# Binder design notes: a two-helix minibinder on a sulfurtransferase

The site poses a mixed chemical problem. Greasy side chains lie among charges of both signs, and several loops expose backbone that can hydrogen-bond. A binder has to cover the first without stranding the second. The target is a putative bacterial 3-mercaptopyruvate sulfurtransferase, possibly one domain of it. Every structure, contact and outcome here was computed; nothing was measured at the bench.

Target sequence: MIQPQLIVSPAWLAEHLEDPNIVIVDCRFSLANPQLGQQQYQESHIPGAFYLDLDQDLSSQIQKHGGRHPLPNPEKLSKKLSEIGITSEQTLVVAYDDSRLAFASRLWWLLRYFGHKKIALLDGGFSQWKNSNYPISSNIPTTKLGQFTPEIQSEMLVNIETVKARKDLPGVVLIDSREPERYLGKTEPIDPIAGCIPGAVNYPWQEVTETTGFVKINEQSQRWENIKDSEEIIVYCGSGVTACVNLFSLELAGIDQAKLYGGSWSDWCSYLIEEQKS

Starting design, 63 residues: MDFERIKKRLEKFRAEFEREFLKMFDRQIEKAKRKNKVLSAEAIKKIEEKAQSEFNLKALKYL

The predicted pose of the binder on its target:
């Protein structure tokens, strides 16, 4: 229909590559090798796509608190969005990655946090685009400046004080998006403390997609059946990135009021360590 | 945790991850050489790309 599209197929995008009202954004990234996403973009990408980087564009510098991927400065990101031709509330943005939406959904969430709802994710990522034999390019595009002005949707984000104050209240559900072994405290390879925020329930973010990268579109409503009637839904992960896949999944299920705990487990740990020293 | 501790943990993670990637890449190269004694530059690049993709997927667990 004419309903806001949350996800688009490779076939749909291939038919719209020349649409001047669409801006395509490549969000490929590797935590293990932070230069890899940019390198992969330079080698090949969807024709006309611009690149946005998790660390440089979609995050700010790590601090003592705030987690491993703090939110970006709104003015800095908005300037970048304008530079790649995005105009608030007018431009349809189509974001993709090759990591089962982990990084594309971070941009999806950030645009909505800035008040821009015309944002869709490419189903299947770059690999399925290539497997379908659609065009690729190494050309770095140019464009006319857009005019992106953020309108912060402050209700979409919570901090640690809010989580501590609300997580145990009736009607509030706290969702841990991490893999079960991290949630259970059996392994923790990067954050300093193993475990989860007390009271959290586990909905591993990788359940949203198939290993091919395609969204399990018909399963999302049932997935959230036990959550849908909660008065408040707070979602976190390790650093505030993969939680955005669950927020996207909730939106696919018609639940549009869930909130991100942006600093997530890494921020929670930073306060636990501080408390033990005092 | 302060900024320097977070950076050191990331550096350690990346170094260990690189070592495991290189081990897997070397094993796949040796396996391919046993089936075909000469590998083209293109074949080596394809093996590297596949190995990189597999390790990128493993890295997602740390977000």
């Amino acid at each position: 229909m004419i309903q806001p599209q949350l996800i688009v197929s490779p076939a749909w995008l291939a038919e719209h590559l020349e649409d001047p009202n669409i801006v395509i954004v490549d969000c490929r990234f590797s935590l293990a090798n932070p230069q890899l996403g940019q390198q992969q973009y330079q080698e090949s990408h969807i024709p006309g796509a611009f690149y946005l980087d998790l660390d440089q564009d979609l995050s700010s510098q790590i601090q003592k608190h705030g987690g491993r991927h703090p939110l970006p400065n709104p003015e800095k990101l908005s300037k970048k969005l304008s530079e790649i031709g995005i105009t608030s509330e007018q431009t349809l943005v189509v974001a993709y990655d090759d990591s089962r939406l982990a990084f594309a959904s971070r941009l999806w969430w950030l645009l909505r946090y800035f008040g821009h709802k015309k944002i869709a994710l490419l189903d299947g990522g770059f690999s399925q685009w290539k497997n379908s034999n659609y065009p690729i390019s190494s050309n770095i595009p140019t464009t006319k400046l857009g005019q992106f002005t953020p309108e912060i949707q402050s209700e979409m984000l919570v901090n640690i004080e809010t989580v501590k104050a609300r997580k145990d209240l009736p009607g509030v559900v706290l969702i841990d998006s991490r893999e079960p072994e991290r949630y259970l405290g059996k392994t923790e390879p990067i954050d300093p403390i193993a475990g989860c925020i007390p009271g959290a329930v586990n909905y591993p973010w990788q359940e949203v997609t198939e290993t091919t990268g395609f969204v399990k579109i018909n399963e999302q409503s049932q997935r959230w059946e036990n959550i849908k009637d909660s008065e408040e839904i707070i979602v976190y992960c390790g650093s505030g990135v993969t939680a955005c896949v669950n927020l996207f999944s909730l939106e696919l299920a018609g639940i549009d009021q869930a909130k991100l705990y942006g600093g997530s487990w890494s921020d929670w740990c930073s306060y636990l360590i501080e408390e033990q020293k005092s | 945790m302060d900024f320097e501790r977070i950076k050191k943990r990331l550096e350690k993670f990346r170094a260990e991850f690189e070592r495991e990637f290189l081990k897997m890449f070397d094993r796949q190269i040796e396996k391919a050489k046993r089936k075909n004694k000469v590998l083209s530059a293109e074949a080596i690049k394809k093996i590297e790309e596949k190995a990189q993709s597999e390790f990128n997927l493993k890295a997602l667990k740390y977000l």

In the starting model, helix 1 of the binder lay along the target's L31, A32 and I190, while helix 2 ran past L36, S99 and W205. The binder's C-terminal L63 sat against L31, F103 and T242. Each step below was compared with the working design, meaning the best so far.

Step 1. The substitutions were I6S/S53R/L60A. I6 packed against the target's R68, S53 had no steady contact, and L60 lay against S99, F103 and W205. The interface with the target after I6S/S53R/L60A is predicted to be plausibly more stable, and all three were kept. R53 formed a salt bridge with D98 and a hydrogen bond to S127. A60 kept only W205, and S6 merely brushed P192. The new charge pairing may have outweighed the lost packing, though the three were not tested apart.

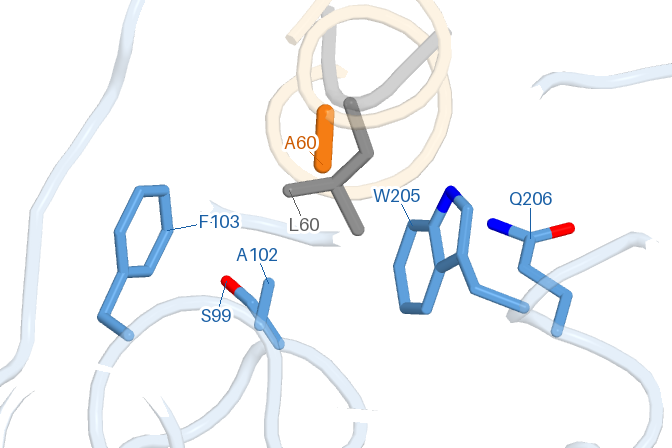
L60A beside the target's S99, F103 and W205, with the old side chain gray, the new one orange and the target's residues blue. The close-ups each come from a single predicted structure, whose polar contacts are dashed; the text counts only contacts that most of the models share.

Step 2. Next came F13R/Y62P. F13 packed on the target's L31, P189 and I190. Y62 touched R182, P189 and I190, and its backbone hydrogen-bonded to R68. Introduced into the binder, F13R/Y62P gives a predicted affinity that is badly compromised, so neither was kept. The model no longer placed the binder reliably, leaving no new contacts to read. Proline fits poorly within a helix, so P62 may have disturbed the end of helix 2.

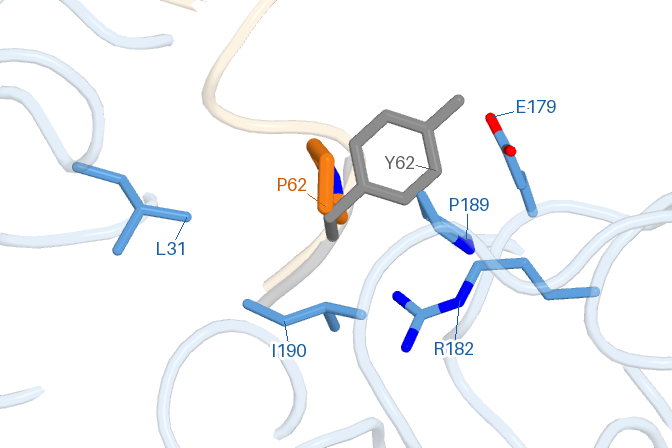
Y62P beside the target's R182, P189 and I190.

Step 3. This step combined R9E/F13L/K61Y/Y62R. The side chain of R9 hydrogen-bonded to the backbone of the target's E188, I190 and D191, and F13 packed on L31, P189 and I190. K61 lay on Q206 with a backbone bond to R182; Y62 was placed as in step 2. The predicted outcome of R9E/F13L/K61Y/Y62R for engagement of the target was a large loss, and the working design stood. Again no dependable placement emerged. One likely contributor is E9, which would bring negative charge towards E188 and D191.

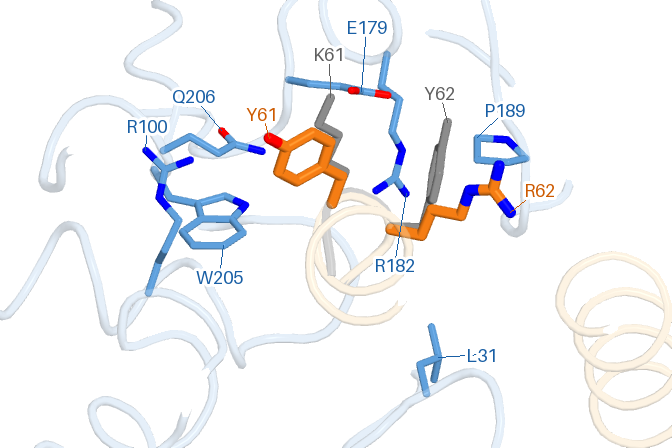
Y62R and K61Y beside the target's E179, R182, P189 and Q206.

Step 4. The substitutions were F3V/R14M/Y62F. F3 packed on the target's I62. R14 lay on A32 and P34, and its side chain bonded to the backbone of L31. Y62 had the contacts already described. F3V/R14M/Y62F against the target: predicted unfavorable, by a plain margin, and not kept. F62 kept every contact of Y62, and V3 added G67 and R68 to I62. M14 held only A32, and R9 lost its bond to the backbone of I190. Methionine is a poor hydrogen-bonder, which may explain part of the decline.

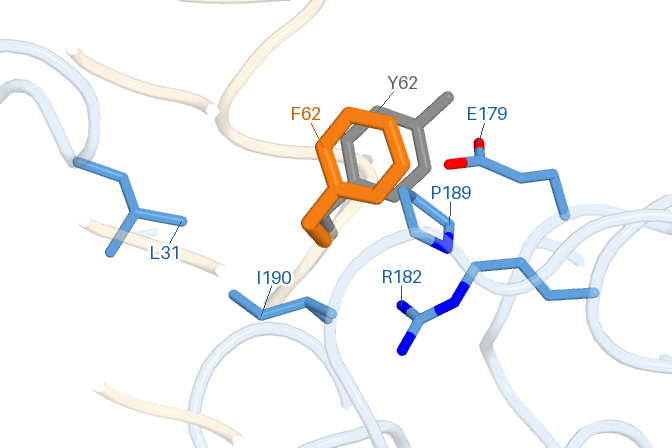
Y62F beside the target's R182, P189 and I190.

Step 5. R14N/K61P altered two residues with known contacts: R14 on the target's L31 backbone, A32 and P34, and K61 on Q206 and, through its backbone, R182. R14N/K61P is predicted to render the binder far less potent at binding the target, and neither was kept. The model gave no trustworthy pose. Proline inside helix 2 is a plausible cause, but the shorter N14 cannot be excluded.

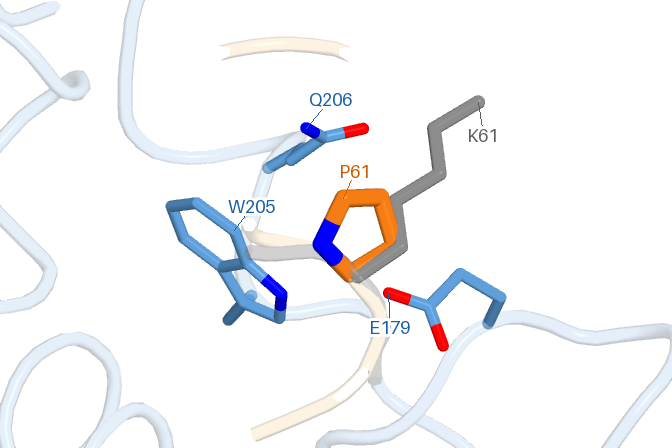
K61P beside the target's E179, W205 and Q206.

Step 6. Four substitutions were combined, L10G/R14K/F17I/R53K. L10 packed on the target's L31, F17 on A32, and R14 on A32 and P34 with its bond to the L31 backbone. R53 paired with D98 and bonded to S127. Were the binder to take on L10G/R14K/F17I/R53K, the predicted result would be a severe loss of binding; the working design was unchanged. No reliable contacts could be read. Glycine removes the greasy side chain at position 10 and tends to loosen helices, a possible reason among four changes.

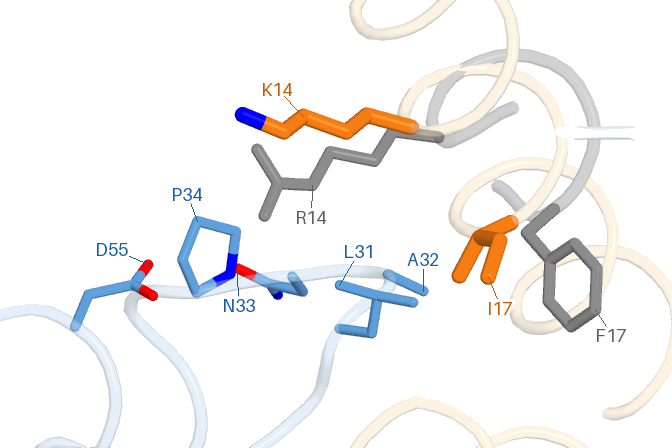
R14K and F17I, laid onto the earlier design's pose, beside the target's L31, A32 and P34.

Step 7. D2P/R14Q changed D2, which packed on the target's I273, and R14, with the contacts given above. The interface with the target after D2P/R14Q is predicted to be plausibly about as stable as before, and the working design was retained. P2 still met I273. Q14 kept A32 and the bond to the L31 backbone but lost P34, while R53 lost its salt bridge with D98. Glutamine can still hydrogen-bond, which may be why the exchange was tolerated.

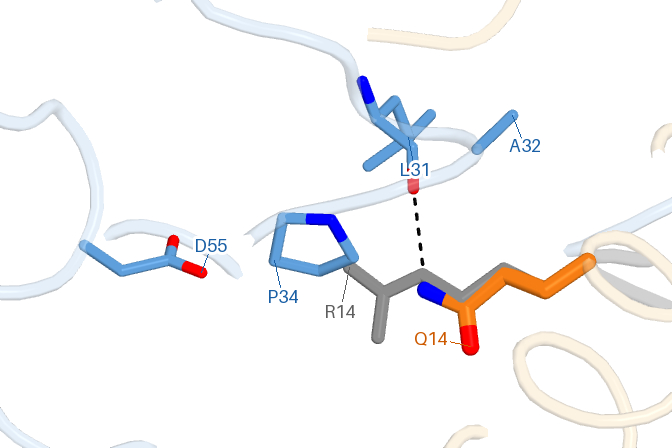
R14Q beside the target's L31, A32 and P34.

Step 8. The set was R9F/L10N/A59V/L63M. R9 and L10 had the contacts described earlier, and A59 brushed the target's L31 and A32. L63 packed on L31, F103, V241 and T242, with backbone bonds to G238 and S239. Introduced into the binder, R9F/L10N/A59V/L63M gives a predicted affinity that is heavily compromised, and none was kept. M63 kept its predecessor's contacts and added H69, and V59 packed firmly on L31 and A32. F9 kept I190 but lost all the hydrogen bonds, and N10 touched nothing steadily. The polar N10 probably suits this greasy spot poorly.

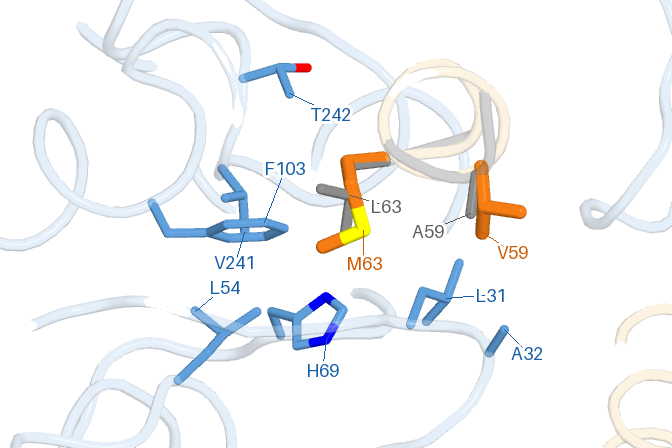
L63M and A59V beside the target's L31, A32, H69, F103 and V241.

Step 9. Helix 2 received E48K/E49D/Q52H/N56S. E48 had no steady contact. E49 bridged to the target's K130 but sat near the like-charged E43; Q52 packed on L36, and N56 bonded to S30. The predicted outcome of E48K/E49D/Q52H/N56S for engagement of the target was a plain improvement, and all four were kept. H52 stayed on L36, D49 lost K130 while remaining near E43, and S56 only grazed F29, S30, L36 and S99. A59 gained A32, but R9 lost its bond to D191 and Y62 its packing on I190. These contacts do not explain the gain.

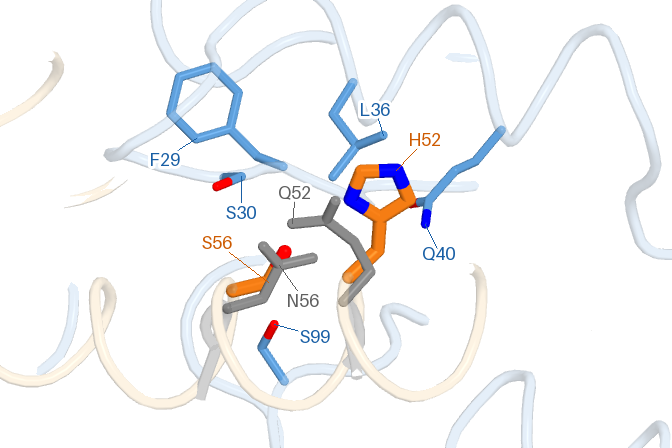
N56S and Q52H beside the target's S30, L36 and S99.

Step 10. K7E/F13R followed. K7 had no steady contact, and F13 packed on the target's L31 and I190. K7E/F13R against the target: predicted favorable, by a plain margin, and both were kept. The side chain of R13 bonded to the backbone of P189 and packed on P189 and I190; E7 just reached I62. L10 gained I190, and R9 regained its bond to the E188 backbone. Arginine can combine packing with hydrogen bonding, which plausibly suits this spot. F13R was also present in step 2, so Y62P is the likelier culprit there.

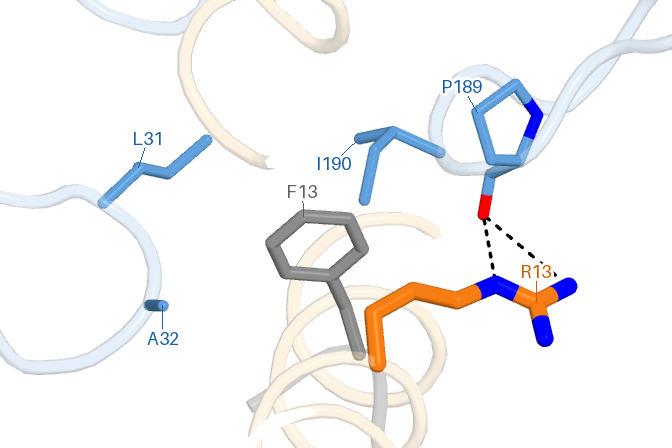
F13R beside the target's L31, P189 and I190.

Step 11. R5V/L57F replaced R5, which brushed the target's P192 and I273, and L57, which packed on S99 and R100. R5V/L57F is predicted to render the binder neither more nor less potent at binding the target, to within a small margin, and was not kept. V5 packed on P192, and F57 exchanged S99 for W205 and Q206 while keeping R100. R53 touched D98 without its salt bridge. The broader aromatic packing may have offset that loss.

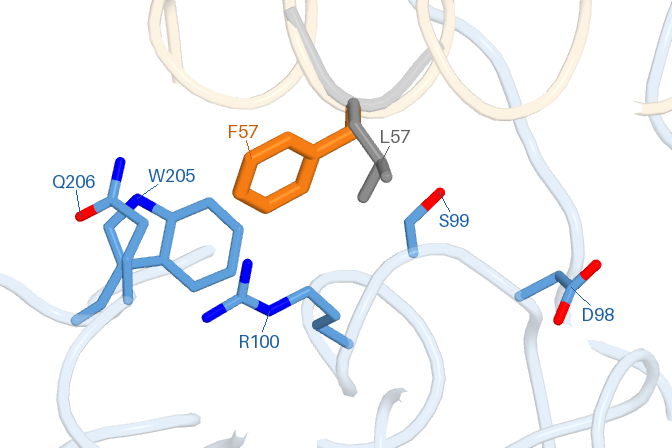
L57F beside the target's S99, R100, W205 and Q206.

Step 12. R9Y/L63V changed R9, now bonded to the backbone of the target's E188 and packed on I190, and L63, in the greasy pocket described in step 8. Were the binder to take on R9Y/L63V, the predicted result would be a large loss of binding, so the working design stayed. V63 lost T242 but kept L31, F103, V241 and its backbone bonds. Y9 packed on I190 and D191 without the hydrogen bond, and Y62 lost its backbone bond to R182. Tyrosine lacks arginine's positive charge, a possible handicap beside these acidic residues.

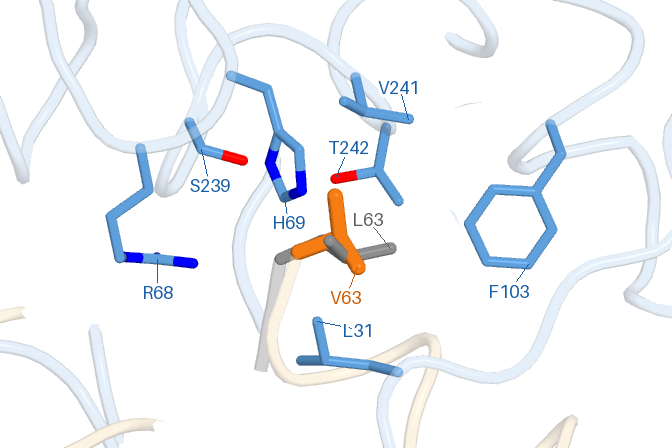
L63V beside the target's L31, F103, V241 and T242.

Step 13. E4T/R5V/K61S came next. E4 had no steady contact, R5 brushed P192 and I273 of the target, and K61 packed on E179 and Q206 with a backbone bond to R182. The interface with the target after E4T/R5V/K61S is predicted to be plausibly about as stable as before; none was kept. V5 packed on P192. S61 lost the side-chain packing but kept the backbone bond, and R9 lost its bond to E188. That surviving backbone bond may help position 61 tolerate a small side chain.

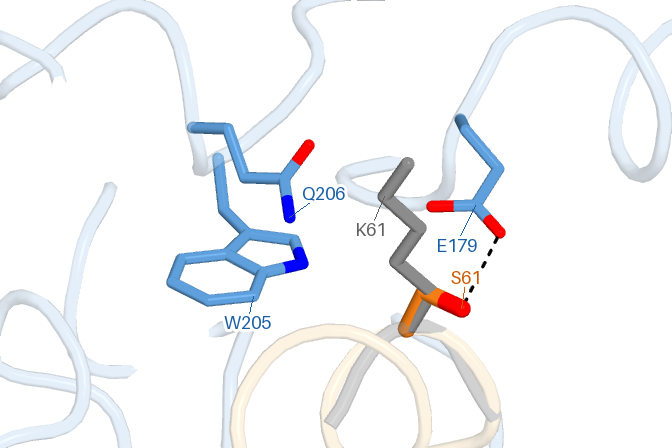
K61S beside the target's E179, W205 and Q206.

Step 14. D2E/L10K/L57Y altered D2 on the target's I273, L10 on L31 and I190, and L57 on S99 and R100. Introduced into the binder, D2E/L10K/L57Y gives a predicted affinity that is severely compromised, and it was not kept. E2 bridged to K277, and Y57 bonded to R100 while packing on W205 and Q206. K10, however, only skimmed D55 and I62, and R9 and R14 lost their backbone-directed hydrogen bonds. A charged lysine is probably a poor replacement for leucine against L31 and I190.

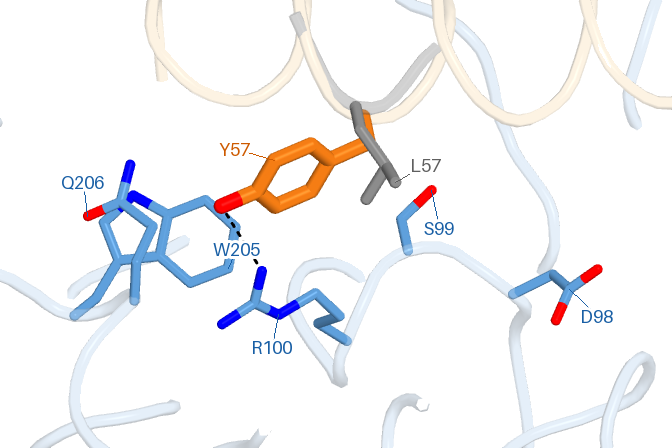
L57Y beside the target's S99, R100, W205 and Q206.

Step 15. M1Q/K45R/Y62I/L63H followed. M1 brushed the target's K277, and K45 formed a salt bridge with E43. Y62 packed on P189 and I190 with backbone bonds to R68 and R182, and L63 filled its greasy pocket. The predicted outcome of M1Q/K45R/Y62I/L63H for engagement of the target was a large loss, and the working design stood. The model offered no credible placement. Polar H63 may fit poorly among L31, F103 and V241, but the four changes remain unseparated.

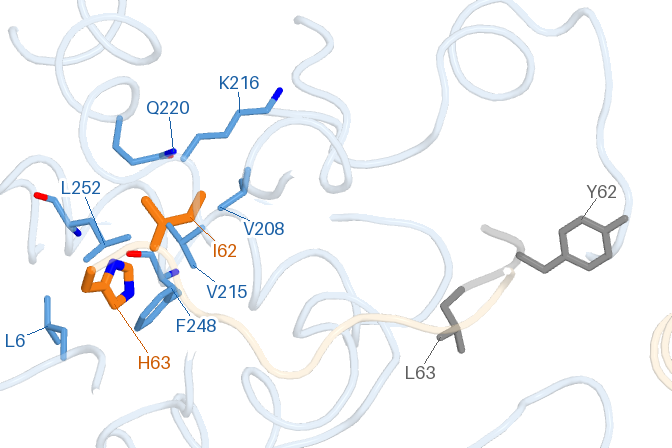
L63H and Y62I, laid onto the earlier design's pose, with the target's V208, V215, F248 and L252 among the residues drawn.

Step 16. L57Q/K61R replaced L57, on the target's S99 and R100, and K61, on E179 and Q206 with its backbone bond to R182. L57Q/K61R against the target: predicted unfavorable, by a plain margin, and not kept. R61 gained a salt bridge with E179, and Q57 bonded to the backbone of D98 while keeping S99. R53 lost its salt bridge with D98, and Y62 lost I190. Burying a more polar side chain at position 57 may have cost more than the new bonds returned.

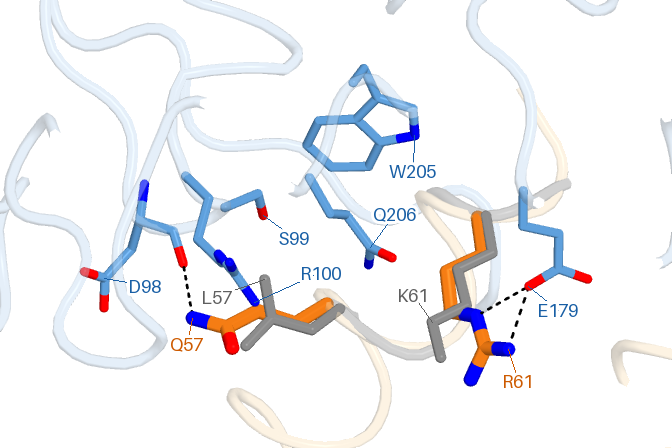
K61R and L57Q beside the target's D98, S99, E179 and Q206.

Step 17. R9G/L57V/K61S changed R9, bonded to the E188 backbone and packed on I190 of the target, together with L57 and K61, placed as in step 16. R9G/L57V/K61S is predicted to render the binder far less potent at binding the target, and none was kept. V57 kept S99 and R100, and S61 kept its backbone bond. G9 made no steady contact, and R13 lost its packing on P189 and I190. Losing the arginine side chain is a likely contributor, since K61S was tolerated in step 13.

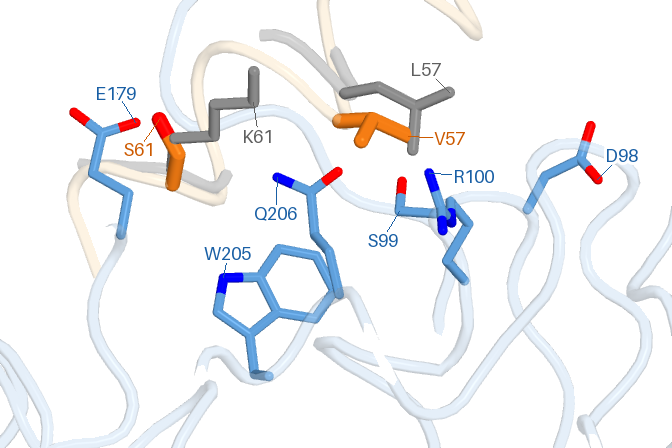
L57V and K61S beside the target's S99, R100, E179 and Q206.

The best design overall was the one reached in step 10, predicted to bind far better than the start. It carries I6S/K7E/F13R/E48K/E49D/Q52H/S53R/N56S/L60A.

Final design: MDFERSEKRLEKRRAEFEREFLKMFDRQIEKAKRKNKVLSAEAIKKIKDKAHREFSLKAAKYL

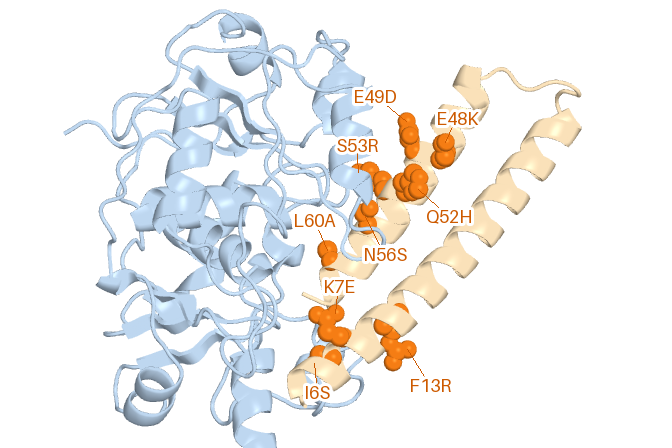
The whole final complex, with the target pale blue, the binder pale orange, and the side chains that differ from the start shown as orange spheres.

## What this target wants from a binder

The predictions favor a helix 1 that mixes greasy and hydrogen-bonding side chains. Position 10 should stay greasy against the target's L31 and I190: glycine, asparagine and lysine all appeared in steps that fell sharply, though never alone. Position 9 favors arginine. Glutamate, phenylalanine, tyrosine and glycine all accompanied large losses, yet step 13 shows that its bond to the E188 backbone is not decisive by itself. Arginine also looks suitable at 13, beside P189 and I190. At 14, a side chain that can bond to the L31 backbone seems useful; glutamine was tolerated, while methionine, asparagine and lysine came in losing combinations.

On helix 2, R53 can pair with D98, but that salt bridge was lost in steps 7 and 11 without a clear penalty. K45 offers a charge partner for E43, whereas D49 still sits near that like charge. Position 57 accepted phenylalanine; glutamine, tyrosine and valine came in declining sets, so their own effects are unclear. Alanine at 60 is compatible with W205. Position 61 tolerated serine, with its backbone still bonded to R182. Y62 supplies packing and backbone bonds, and phenylalanine preserved those contacts. Proline at 61 or 62 is best avoided.

At the C-terminus, L63 suits the pocket of L31, F103, V241 and T242. Methionine and valine kept most of its contacts but arrived with damaging company, so histidine's polarity is the clearer concern. The predictions favor keeping these greasy anchors and the arginine at 9, and testing changes there singly.